Designing a nanobody against a THAP-type domain

How can a binder grip a surface made mostly of loops, where exposed backbone and charged side chains are already well served by water? That is the problem posed by this THAP-type domain-containing protein from Macrosiphini aphids. Every structure and binding outcome here is computed from modeled complexes, not measured.

Target: MVNFCSGFDCTSSSDVRKDLSFHKFPLKEKERLQQWVHAVRRKDFKPTSSSTLCSLHFKETDFYSAVVSGKKMLKKSAVPTVFNLPIHLTTKIKERRIL

Starting nanobody: EVQLVESGGGLVQAGGSLGLSCSASGLSFSDNPVGWYRQAPGKQREFVARIGPAGGTLYADTVKGRFTISRDNAKNTVYLQMNSLKPEDTAVYYCSSVDYSNRQYWGQGTLVTVSS

Predicted starting complex, target first:
């Protein structure tokens, strides 16, 4: 199965970027899901169980460092914060700017 | 209903240039990434290039510096300019896009033949 990144203007897919991990949206965690959807900044975006976001949009500290199986696990507090957004979108990200 | 239609394929001499286009209905290229894949006879389909809705691009190493992907959102159309063509570029070229639920859509393909 090919996973495509839902990030704004992101061209990553699992068939091309084998160096990246792809993470499903936290559909059962209402507050965290809302943070992920807001961070993506895509008009009318409604993620499904197949929607993913690639590891480029997370800081290295958002993953547990001691994953033994060769796969990184996102921390429960992880919110995507790394995006190359258009300039008009960056001026309206107040909650992300607080950090 | 999503439809992707490629055009611009044909026969071209090695070293020449050819421009492909892809138009869509039922899917907005201003909201979704669009790319090109190609499949030569007897080979697996391979990635060529992709462009995001704000212009971010990704190219396969085999085409970097020779191919340029671009878009015109007003026409809901994406273009692939292919320069310095080689016989190895002979393939059916497919336009492809994806929605936010990982559903991938494909055009019917357009044949590019590069003669030596």
């Amino acid at each position: 199965m090919v996973n495509f990144c839902s990030g704004f203007d992101c061209t990553s897919s699992s068939d091309v970027r084998k160096d990246l991990s792809f993470h499903k949206f936290p559909l059962k965690e209402k507050e965290r899901l809302q943070q992920w959807v807001h961070a993506v900044r895509r008009k009318d975006f409604k993620p499904t169980s197949s929607s993913t976001l690639c590891s480029l949009h997370f800081k290295e500290t958002d993953f547990y460092s001691a994953v033994v199986s060769g796969k990184k696990m996102l921390k429960k507090s992880a919110v995507p914060t790394v995006f190359n957004l258009p300039i008009h979108l960056t001026t309206k990200i107040k909650e992300r700017r607080i950090l | 209903e999503v439809q992707l239609v490629e055009s611009g394929g044909g026969l071209v001499q090695a070293g020449g240039s050819l421009g492909l286009s892809c138009s869509a209905s039922g899917l907005s290229f201003s909201d979704n990434p669009v790319g090109w894949y190609r499949q030569a006879p007897g080979k697996q389909r391979e990635f060529v290039a992709r462009i995001g809705p704000a212009g971010g691009t990704l190219y396969a190493d085999t085409v970097k510096g020779r191919f340029t992907i671009s878009r015109d959102n007003a026409k809901n159309t994406v273009y692939l300019q292919m320069n310095s063509l080689k016989p190895e570029d002979t393939a059916v070229y497919y336009c492809s896009s994806v929605d936010y639920s990982n559903r991938q859509y494909w055009g019917q393909g357009t044949l590019v033949t590069v003669s030596s």

Numbering runs sequentially along each chain, not by an antibody scheme. Edits always belong to the binder, and each trial is compared with the baseline, the best design so far.

1. If you try N32P, G52T, L58V and N102D, what outcome would you anticipate? A large predicted decline, with no reliable pose. In the baseline, binder N102 hydrogen-bonds to target N3, F4 and S50, and binder L58 rests on target V16. Aspartate lacks asparagine's donor group and valine is shorter than leucine, but no single cause can be isolated.

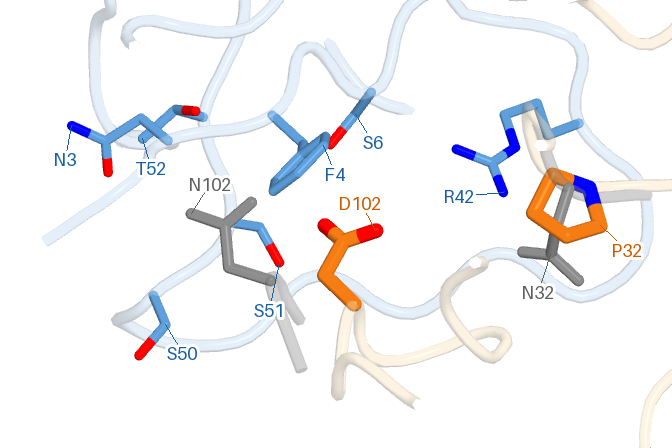
N102D and N32P laid onto the earlier pose near target N3, F4, R42 and S50, with old side chains gray, new ones orange and target residues blue. Each close-up shows one of several predicted models, with close polar atoms joined by dashes; only those that persist from model to model count as bonds in the text.

2. How would you describe the consequence of P53W, A54L, G56R and S101N? Essentially no predicted change. The tryptophan reaches target F8 and R42, and the arginine meets target T11. Lost hydrogen bonds, from binder G55 to target D9 and binder N102 to target N3, may offset those gains.

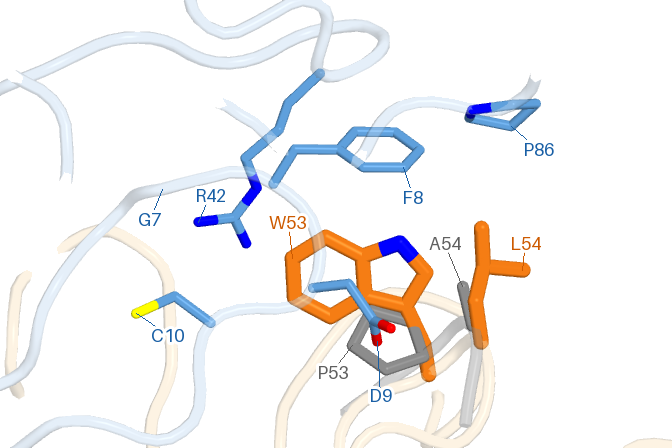
A54L and P53W beside target F8, D9 and R42.

3. What is your verdict on D31Y and Y100K: help, hindrance or neither? Neither, in the prediction. Binder position 31 loses its backbone hydrogen bond to target R42. At 100, the lysine trades contacts with target F45, K46 and S51 for R42 and K43, perhaps an even exchange.

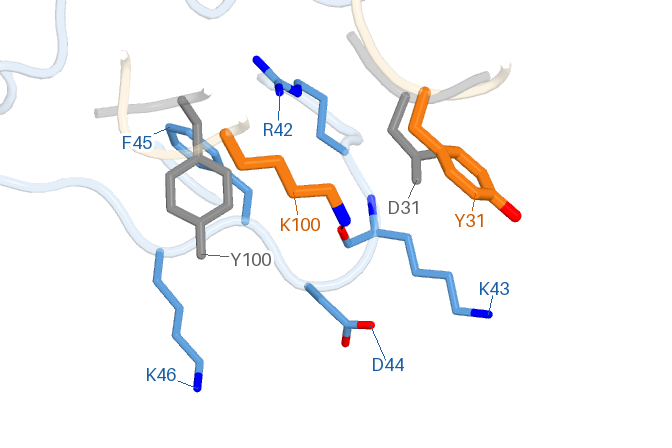
Y100K and D31Y with target R42 through K46.

4. What would you expect from R50A, G52R, A54E and Y100I? A steep predicted decline, leaving no convincing complex. Alanine cannot reproduce binder R50's hydrogen bonds to target T11 and S13, and the glutamate brings negative charge toward target D9. Either could hurt, as could the other edits.

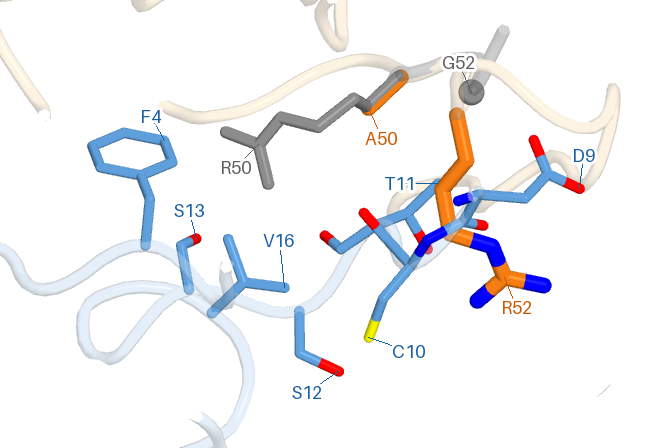
R50A and G52R laid onto the earlier pose near target F4, D9, T11 and S13.

5. What follows from P53Y, G56R, S101R and R103K? Improvement, as modeled, making this the baseline. The pose shifts. In CDR2, the tyrosine adds contact with target F8 and R42 and hydrogen-bonds to R42 and the backbone of D9, while binder R56 lies against target D9 and T11. In CDR3, R101 only brushes the target and K103 makes no steady contact, so the gain plausibly comes from CDR2.

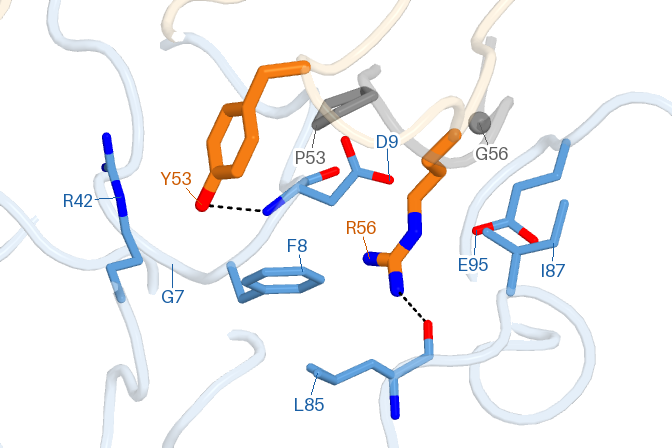
G56R and P53Y near target F8, D9, R42 and L85.

6. Do G52K and R101N help, hinder or do neither? They are predicted to hinder badly, and no dependable pose emerges. Asparagine at 101 was tolerated in trial 2, which casts suspicion on the lysine. Binder G52 sits just off target D9 and T11, where a side chain may not fit.

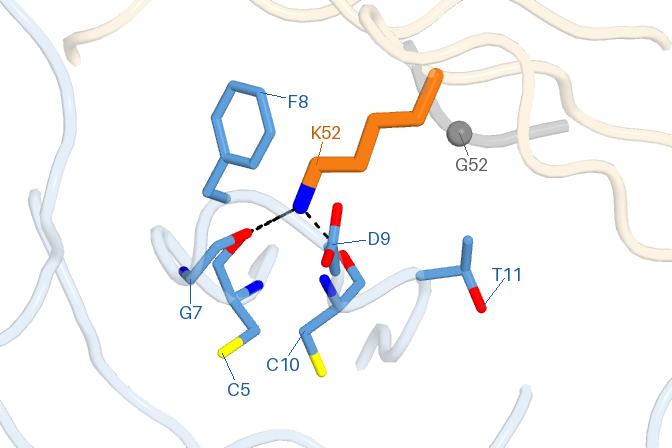
G52K beside target D9, C10 and T11.

7. Suppose you try G52L and Y59P: what happens? Predicted binding falls sharply, without a trustworthy pose. Leucine may crowd the same gap beside target D9 and T11. Binder Y59 has no steady target contact, but proline could distort its strand.

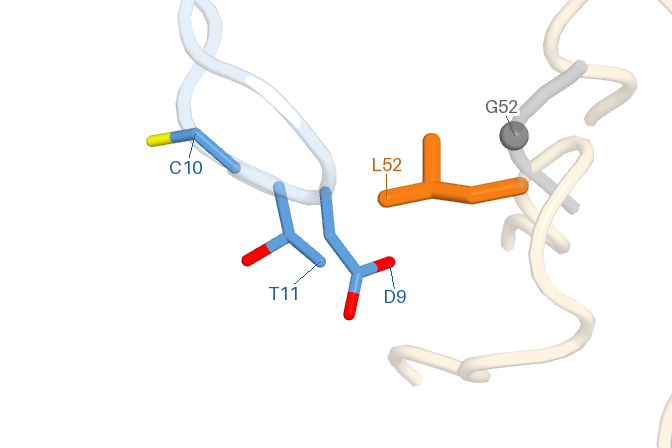
G52L next to target D9, C10 and T11.

8. How would you sum up R50I and R56Y? A major computed decline, with placement left uncertain. Isoleucine cannot make binder R50's side-chain hydrogen bonds to target T11 and S13, and tyrosine removes a positive charge beside target D9.

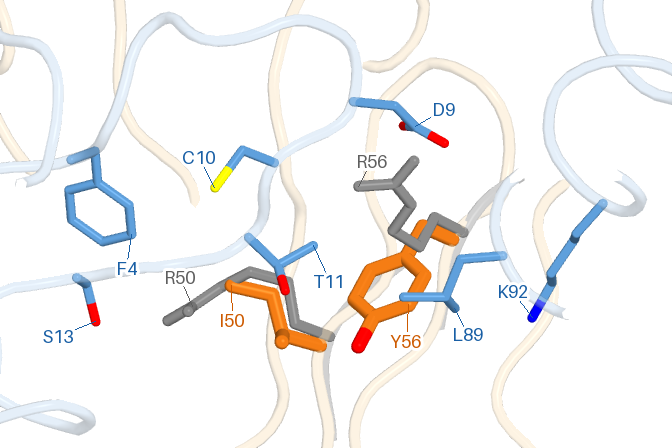
R56Y and R50I near target F4, D9, T11 and S13.

9. Are T57D and L58I a help, a hindrance or neither? A predicted hindrance. Binder position 58 still touches target T11 and 57 still has no steady partner, but neighboring R56 stops nestling against target D9 and T11. The edits may disturb the loop indirectly.

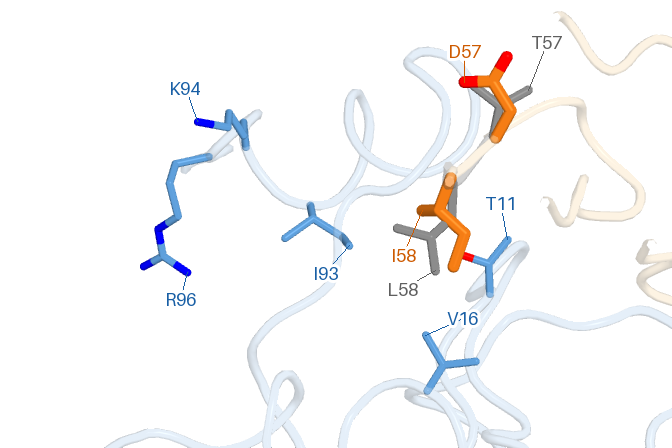
L58I and T57D near target T11 and V16.

10. What do you anticipate from R50K, Y53F, G55L and Y59M? A large drop in predicted binding. The lysine keeps the hydrogen bond to target S13 but loses the one to T11, along with contact with F4. Phenylalanine keeps the ring contacts but loses hydrogen bonds to target R42 and the D9 backbone. Even conservative swaps can remove useful polar groups, though the blame may be shared.

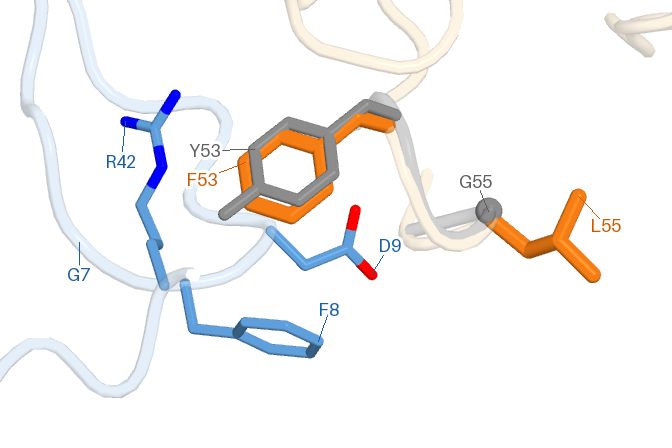
Y53F and G55L beside target F8, D9 and R42.

11. What is the consequence of G55S and L58F? Next to none, as modeled. The phenylalanine extends from target T11 to V16 and R17, and the serine retains the backbone bond to target D9. Meanwhile binder R50 leaves target F4 and binder A54 leaves target F8, possibly canceling the benefit.

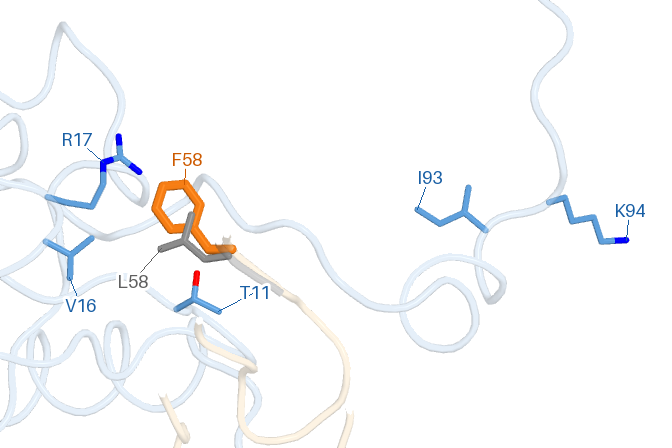
L58F with target T11, V16 and R17.

12. Your verdict on N32D and A54Q? A predicted help, and both carry forward. The pose shifts, and in CDR1 both the new D32 and the existing D31 form salt bridges with target R42. The glutamine keeps alanine's contacts with target F8 and D9, so charge pairing is the likelier explanation, apparently outweighing binder Y37's lost hydrogen bond to target D15.

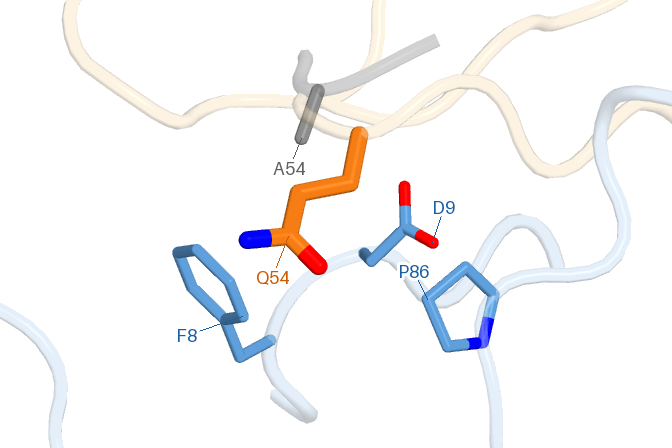
A54Q beside target F8 and D9.

13. If you make Y53V and L58W, what should you expect? A severe predicted decline. Valine keeps the backbone bond to target D9 but no longer reaches F8. Tryptophan touches target R17 while giving up T11 and V16, perhaps being too bulky. Binder D31's salt bridge to target R42 also disappears.

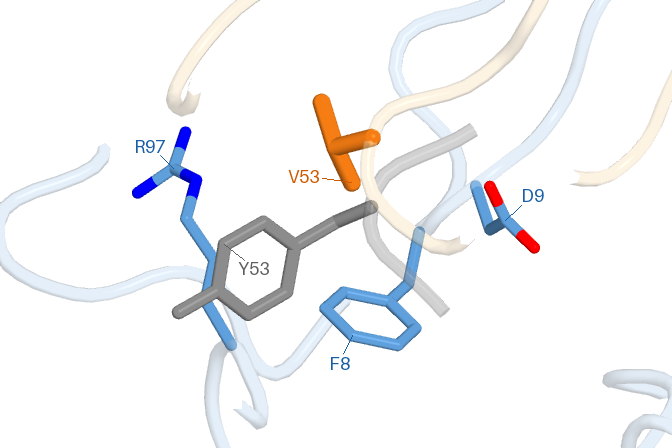
Y53V near target F8 and D9.

14. Which word fits S30D and V34R? Improvement, by prediction, so this becomes the baseline. Neither position steadily touches the target, before or after. Elsewhere, binder R56 gains contact with target L85, and binder Y100 with target S6 and R42. The effect may be indirect, and the contacts do not reveal its cause.

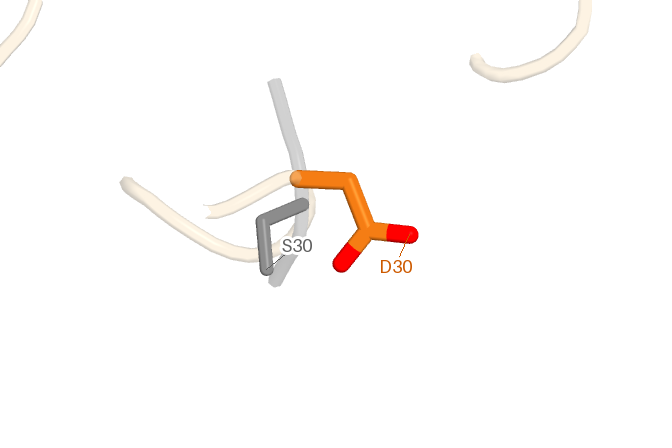
S30D, with no target residue close enough to draw.

15. Would D32N, I51T, T57Q and Y100A help, hinder or do neither? The model says they hinder. The binder's salt bridge from 32 to target R42 becomes a neutral hydrogen bond. Alanine keeps only target F45 and S51 from the tyrosine's broad footprint, which included S6, R42, D44, K46 and P47. Both losses could matter, while binder positions 51 and 57 still just graze target T11.

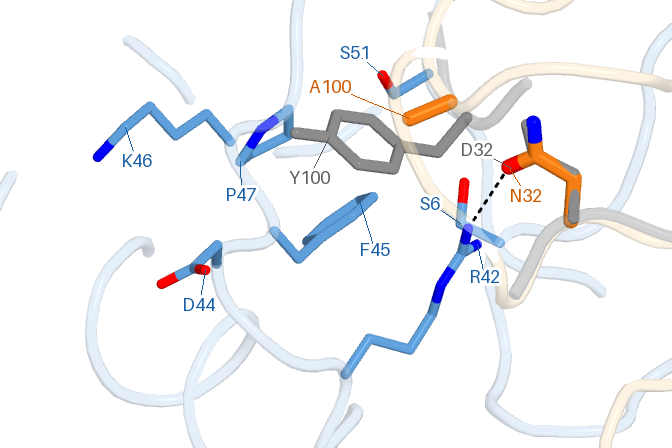
Y100A and D32N with target S6, R42, F45, K46 and S51.

16. What would you foresee for D32S, P33L, G52F and R101Y? A heavy predicted loss, with no credible pose. Serine cannot form a salt bridge with target R42, and phenylalanine puts a ring where binder G52 approaches target D9 and T11. Crowding there would fit the other replacements of this glycine.

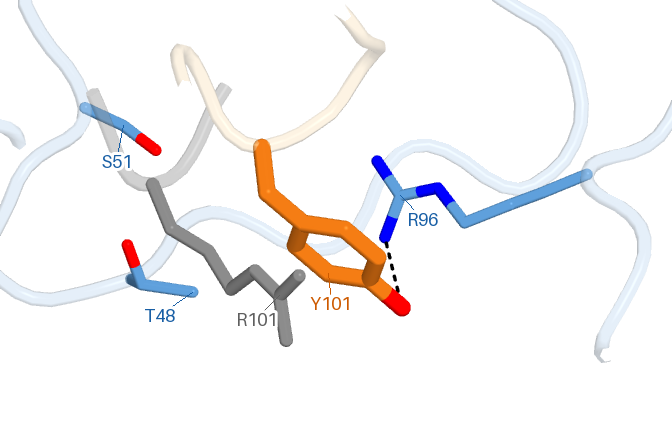
R101Y near target T48 and S51.

17. How would you characterize P33R and G55S? A large modeled decline. The pose shifts, and the arginine hydrogen-bonds to the backbone of target C5 but sits close to the like-charged target R42. Binder position 55 loses its bond to target D9, and binder Y53 leaves target F8. G55S was tolerated in trial 11, so repulsion from the arginine is the likelier culprit.

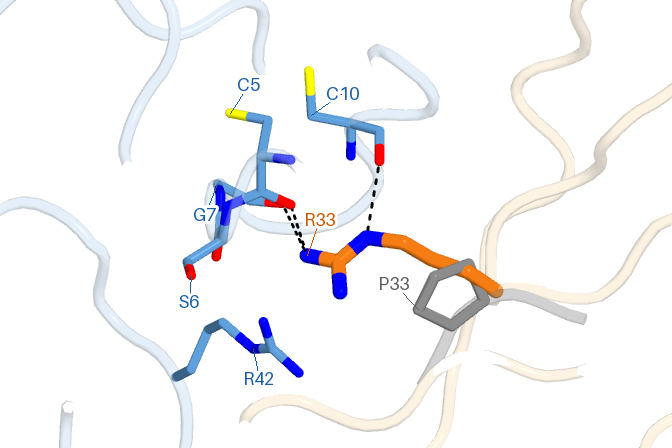
P33R near target C5, C10 and R42.

The best design comes from trial 14 and carries S30D, N32D, V34R, P53Y, A54Q, G56R, S101R and R103K. Its predicted binding is far better than the start's, with a confidently modeled interface.

Final nanobody: EVQLVESGGGLVQAGGSLGLSCSASGLSFDDDPRGWYRQAPGKQREFVARIGYQGRTLYADTVKGRFTISRDNAKNTVYLQMNSLKPEDTAVYYCSSVDYRNKQYWGQGTLVTVSS

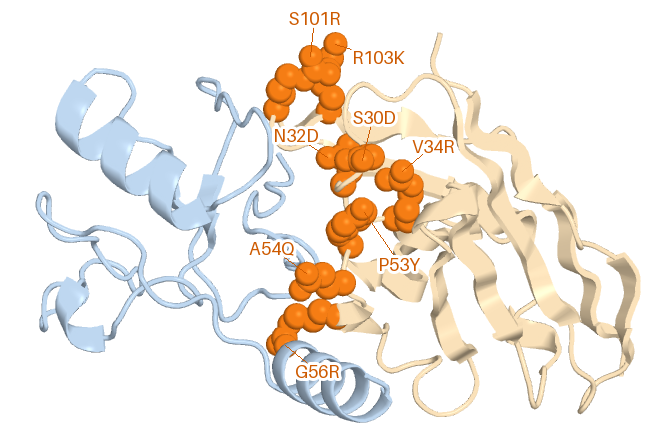
The final complex, with the target pale blue, the binder pale orange and side chains that differ from the start as orange spheres.

What does this target want? The predictions favor acidic side chains at binder 31 and 32 to pair with target R42, and a CDR2 backbone that hydrogen-bonds to target D9 from positions 53 to 56. Around that loop, they favor arginine at 50 for target F4, T11 and S13, tyrosine at 53 against target F8, arginine at 56 beside target D9 and L85, and leucine at 58 across target T11, V16 and R17. In CDR3, Y100 spreads over target S6, R42 and D44 through P47, although lysine was tolerated in an earlier pose. Binder N102 bonds to the backbone of target V2 and F4, while binder V98 and Q104 lean on that F4.

The predictions argue against any side chain at binder 52, replacing R50, positive charge at 33, and pairing a small residue at 53 with a bulky one at 58. Because every trial combines edits, these preferences remain inferences about individual positions.